Scientist: The target is the addiction module toxin RelE: MNTVVELPEFIKRASKLLDDTERERLIMYLATNPLAGVLLRGTGGIRKLRWKRQNAGKSSGVRVIYYYHDSRYPLFLLTLFGKSEKTNISPAERSILAKLTKILLEEYQQRQ

The starting binder is: SRRERFFRYVYRFLEEFGVPLFRATREGFSFDVYYVVLPESRTSFYIVLISRRGRGPFAVEIFKSMREVWRLIENAEEIARR

Colleague: All the structures and binding effects here come from computation, not measurement.

Scientist: The first mutant changes binder Ala24 to Met and Arg26 to Met. Claim: it and the starting design are predicted to bind about equally. True or false?

Colleague: False; it is predicted to bind far worse. Both positions lie on the binder's first strand, where Ala24 grazes target Thr3, Val4 and Val5, and Arg26 hydrogen-bonds to Thr3. The mutant cannot be placed reliably on the target. Crowding at 24 or the loss of a polar group at 26 could be responsible.

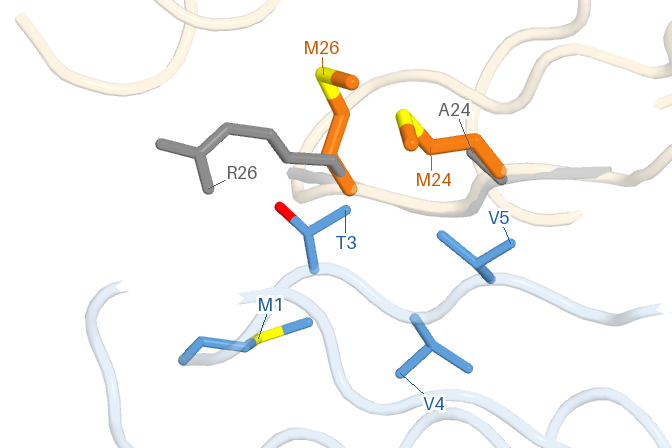
Ala24 to Met and Arg26 to Met near target Met1, Thr3, Val4 and Val5, with old side chains gray, new ones orange and target residues blue. Dashes in these pictures mark polar contacts in a single prediction; the text goes by what most predictions agree on, which may be fewer bonds.

Scientist: Does changing binder Met66 to Tyr leave less predicted affinity than the running best has?

Colleague: Yes, less. Met66, in the second helix, has no consistent contact with the target, yet with Tyr the binding arrangement becomes uncertain. The contacts don't explain why.

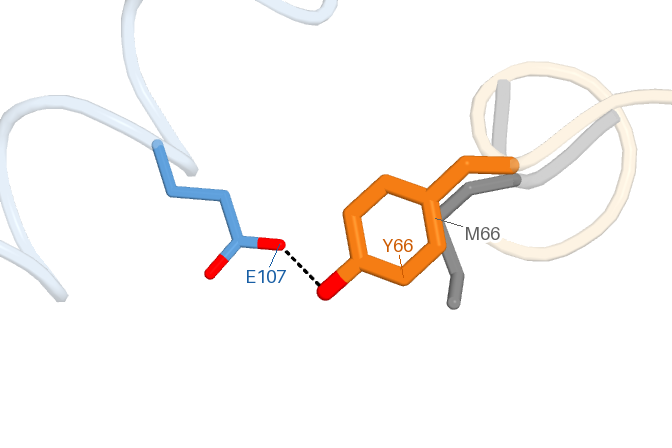
Met66 to Tyr, with target Glu107.

Scientist: Which way is affinity expected to shift with binder Arg23 to Ile and Trp70 to Asp?

Colleague: Sharply downward, and no dependable complex emerges. Binder Arg23 pairs backbones with target Glu6 and forms a salt bridge to it. Trp70, in the second helix, rests against target Pro74, Tyr108 and Arg111. Removing both a charge pair and a broad aromatic surface is plausibly costly, though their shares can't be separated.

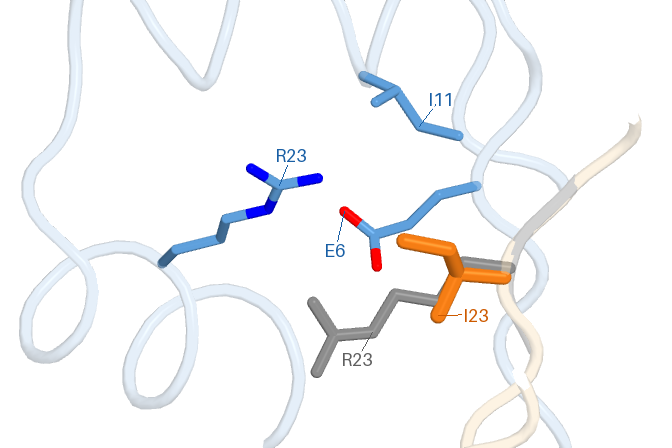
Arg23 to Ile on the binder, with the target's Glu6, Ile11 and Arg23.

Scientist: Is binder Leu21 to Met a predicted improvement over the running best?

Colleague: No, it's on par. Either side chain on this first-strand position only brushes target Pro8, so the exchange probably matters little. Leu stays.

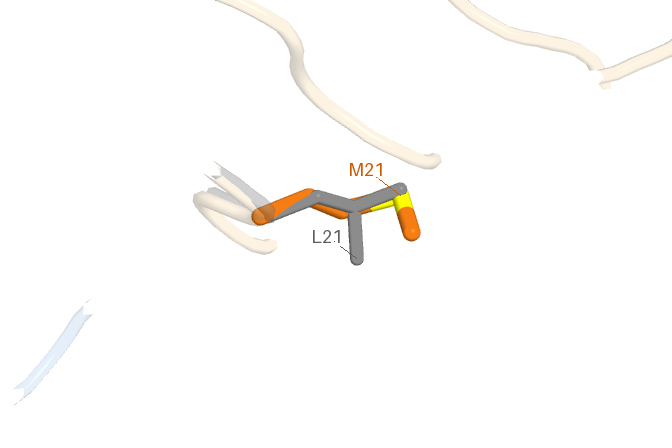
Leu21 to Met, with no target residue near enough to draw.

Scientist: Next, binder Arg53 to Asn and Arg67 to Leu. Is it true that this mutant and the running best are modelled to bind about equally?

Colleague: False; the mutant comes out worse. Loop residue Arg53 lies against target Glu24, while Arg67 in the second helix meets target Arg111 and Gln112, hydrogen-bonding to the latter's backbone. Leu's side chain can't make that bond, but the mutant's placement is unclear and neither change can be singled out.

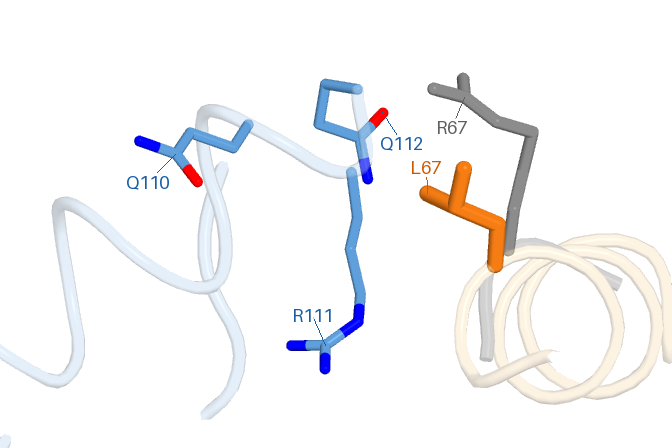
Arg67 to Leu, with target Gln110, Arg111 and Gln112.

Scientist: Does the mutant with binder Glu74 to Leu retain less computed affinity?

Colleague: Yes, it retains less. From the second helix, Glu74 hydrogen-bonds to target Tyr108 and forms a salt bridge with Arg111. Leu can do neither, which probably explains why no convincing complex is found.

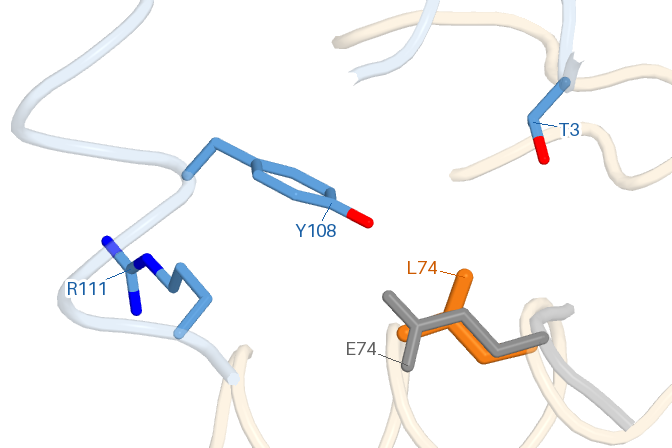
Glu74 to Leu, with target Thr3, Tyr108 and Arg111.

Scientist: Predict the direction in which binder Arg53 to Gln shifts affinity.

Colleague: Neither direction; affinity is likely unchanged. The contact with target Glu24 fades to a light touch at no clear cost, suggesting that this loop doesn't need a positive charge there. Arg stays for now.

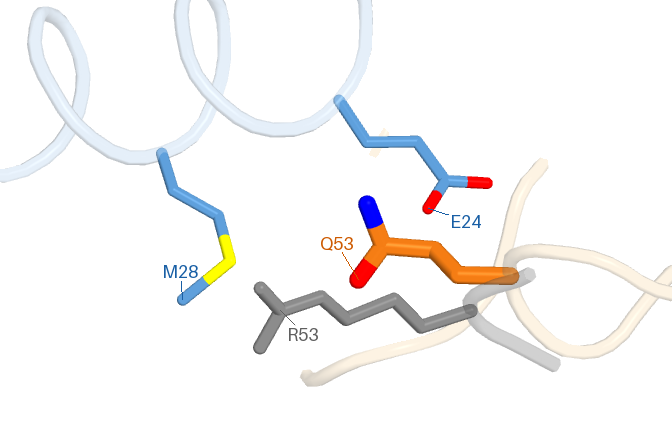
Arg53 to Gln, with target Glu24 and Met28.

Scientist: Does binder Glu16 to Arg improve on the running best in the predictions?

Colleague: Yes, by a wide margin, and it becomes the running best. Neither side chain at this first-helix position keeps contact with the target, so contacts don't account for the gain. The charge reversal might act on the binder's own fold or through longer-range electrostatics.

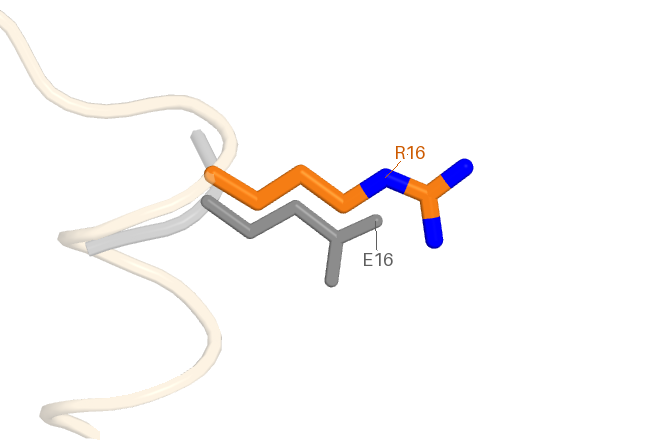
Glu16 to Arg, with no target residue within drawing range.

Scientist: Now binder Arg26 to Glu and Glu74 to Met. Claim: predicted binding about matches the running best. True or false?

Colleague: False; it is far worse, with no trustworthy placement. Arg26 hydrogen-bonds to target Thr3, and Glu74 engages target Tyr108 and Arg111. Met removes the acid just as Leu did, though reversing the charge at 26 may also contribute.

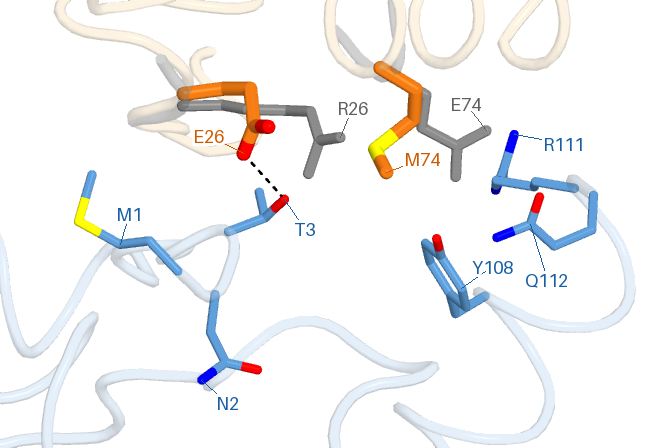
Arg26 to Glu and Glu74 to Met, with target Met1, Asn2, Thr3, Tyr108, Arg111 and Gln112.

Scientist: With binder Arg23 to Met and Thr25 to Ile, is less affinity expected?

Colleague: Yes, less. The first strand keeps its backbone bonds to target Glu6 and Val4, and Ile25 touches Glu6 as well as target Ile27. Binder Trp70 gains target Val5, while Arg53 loses target Glu24. Met23 escapes the nearby positive charge of the target's own Arg23, but gives up the Glu6 salt bridge. That bridge may outweigh the added packing, although neither change is tested alone.

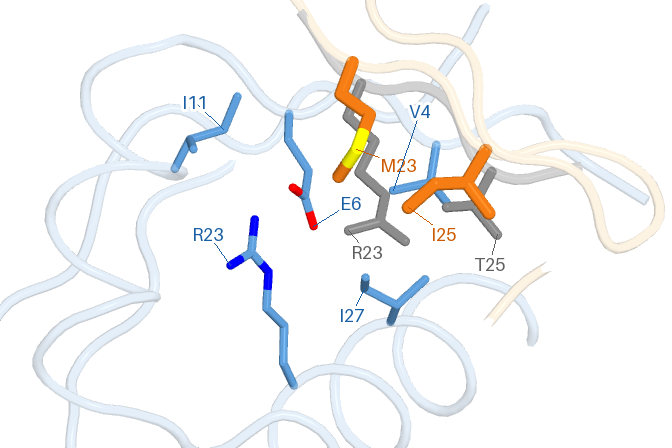
Arg23 to Met and Thr25 to Ile on the binder, with the target's Val4, Glu6, Ile11, Arg23 and Ile27.

Scientist: Where do binder Pro20 to Met and Glu74 to Asp send predicted affinity?

Colleague: Upward, and both changes are carried forward. On the first strand, Pro20 only skims target Pro8, whereas Met20 reaches target Ile11, a suitable hydrophobic partner. The shorter Asp74 packs less against target Arg111 but preserves the salt bridge and the hydrogen bond to Tyr108. Binder Trp70 also picks up target Val5. The credit belongs to the pair.

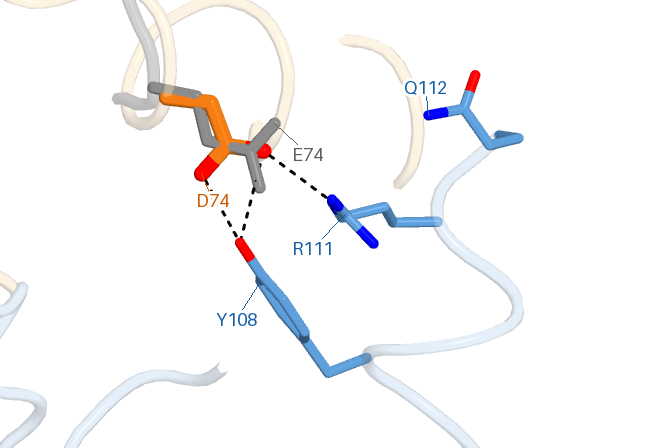
Glu74 to Asp, with target Tyr108, Arg111 and Gln112.

Scientist: Is the mutant with binder Thr25 to Phe and Arg67 to Ser a computed improvement?

Colleague: No, it's about level, so neither is kept. Phe25 retains the backbone bond to target Val4 and the contact with Ile27, and adds Glu6. Ser67 loses target Gln112 but stays against Arg111 and hydrogen-bonds to its backbone. Binder Arg26 no longer packs against target Thr3. Gains and losses may cancel.

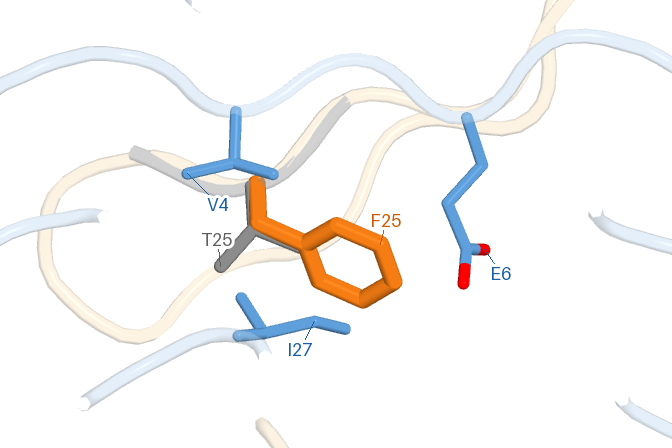
Thr25 to Phe, with target Val4, Glu6 and Ile27.

Scientist: Take binder Met20 to Val and Asp74 to Trp. True or false: predicted binding stays about equal?

Colleague: False; it is much worse. The shorter Val20 scarcely reaches target Pro8 and Ile11. Trp74 hydrogen-bonds to target Tyr108 and leans on it, but the Arg111 salt bridge is gone. Binder Arg67 also loses its packing with target Arg111 and Gln112, and Trp70 loses Val5. The bulky ring may unsettle the helix, though Val20 could share the blame.

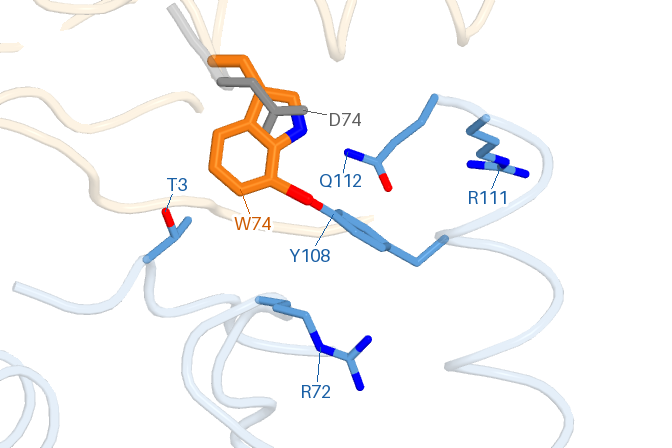
Asp74 to Trp, with target Thr3, Arg72, Tyr108, Arg111 and Gln112.

Scientist: Do binder Thr43 to Glu and Arg53 to Val leave less modelled affinity than the running best has?

Colleague: No, more, and this becomes the running best. Position 43, on the third strand, has no lasting target contact before or after. Arg53 by now lies against target Met28, whereas Val53 sits against Glu24. A compact side chain may seat the loop better, but an indirect effect of Glu43 is also possible.

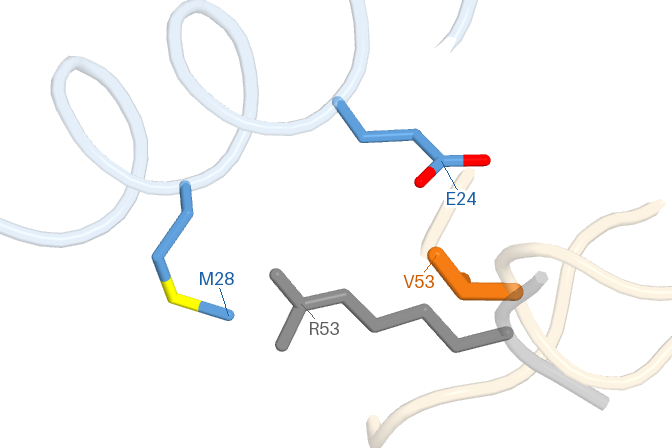
Arg53 to Val, with target Glu24 and Met28.

Scientist: Predict the direction of the affinity shift for binder Arg26 to Gln.

Colleague: Downward; affinity likely drops, so Arg stays. Gln26 still touches and hydrogen-bonds to target Thr3, while binder Trp70 loses target Val5. The local contacts don't explain the drop, but Arg's length or charge may matter.

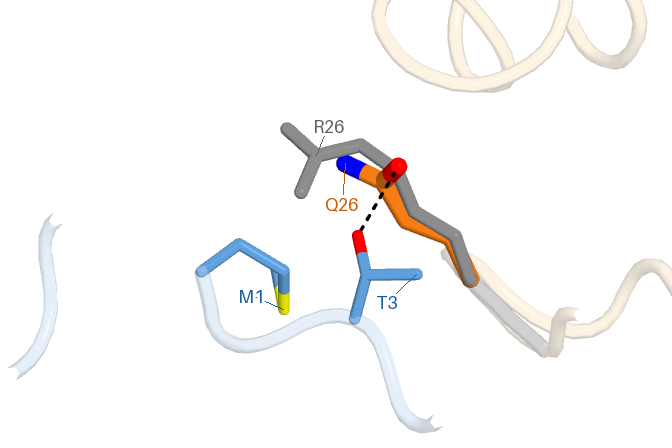
Arg26 to Gln, with target Met1 and Thr3.

Scientist: Is binder Arg26 to Tyr expected to improve on the running best?

Colleague: No, it's a step backward. Tyr26 rests on target Thr3 without the hydrogen bond. Binder Arg67 also loses its bond to the backbone of target Arg111, and Asp74 its bond to Tyr108. As with Gln, a change here seems to disturb the second helix's contacts.

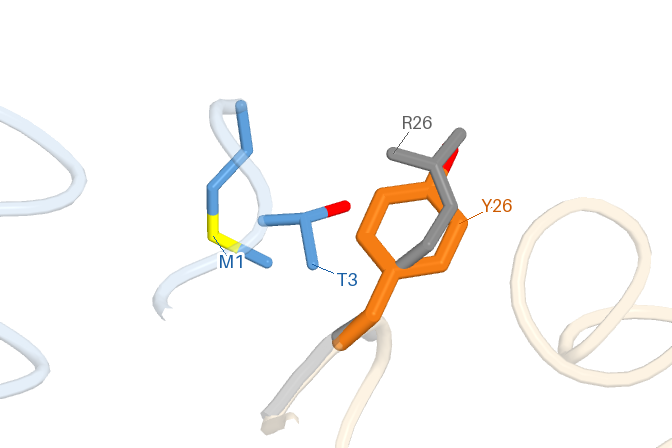
Arg26 to Tyr, with target Met1 and Thr3.

Scientist: Which design is best overall?

Colleague: The one carrying Glu16 to Arg, Pro20 to Met, Thr43 to Glu, Arg53 to Val and Glu74 to Asp. It is predicted to bind far better than the start, with a confidently modelled interface. Its sequence is: SRRERFFRYVYRFLERFGVMLFRATREGFSFDVYYVVLPESRESFYIVLISRVGRGPFAVEIFKSMREVWRLIDNAEEIARR

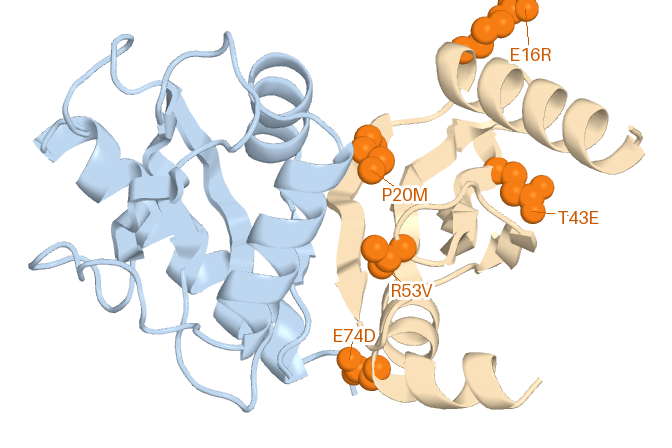
The whole final complex, with the target pale blue, the binder pale orange and side chains that differ from the start as orange spheres.

Scientist: What does this target want from a binder?

Colleague: The predictions favor a strand that pairs through binder positions 23 and 25 with the backbone of target Glu6 and Val4. Along it, they favor hydrophobic Met20 and Phe22 against target Ile11 and Val5, Arg23 for the Glu6 salt bridge, and Arg26 at target Thr3.

On the second helix, they favor aromatic Trp70 against target Val5, Pro74, Tyr108 and Arg111, and an acid at 74 for Tyr108 and Arg111. Position 67 seems suited to a polar residue that can bond to the backbone near Arg111. The binder's loop meets target Glu24 through Val53 and the backbone of Gly54, and appears not to need a positive charge. Away from the interface, Arg16 is strongly favored for reasons the contacts don't reveal.

The predictions argue against replacing Arg26, putting Tyr at 66, or trading the binder's salt bridges at 23 and 74 for hydrophobic bulk.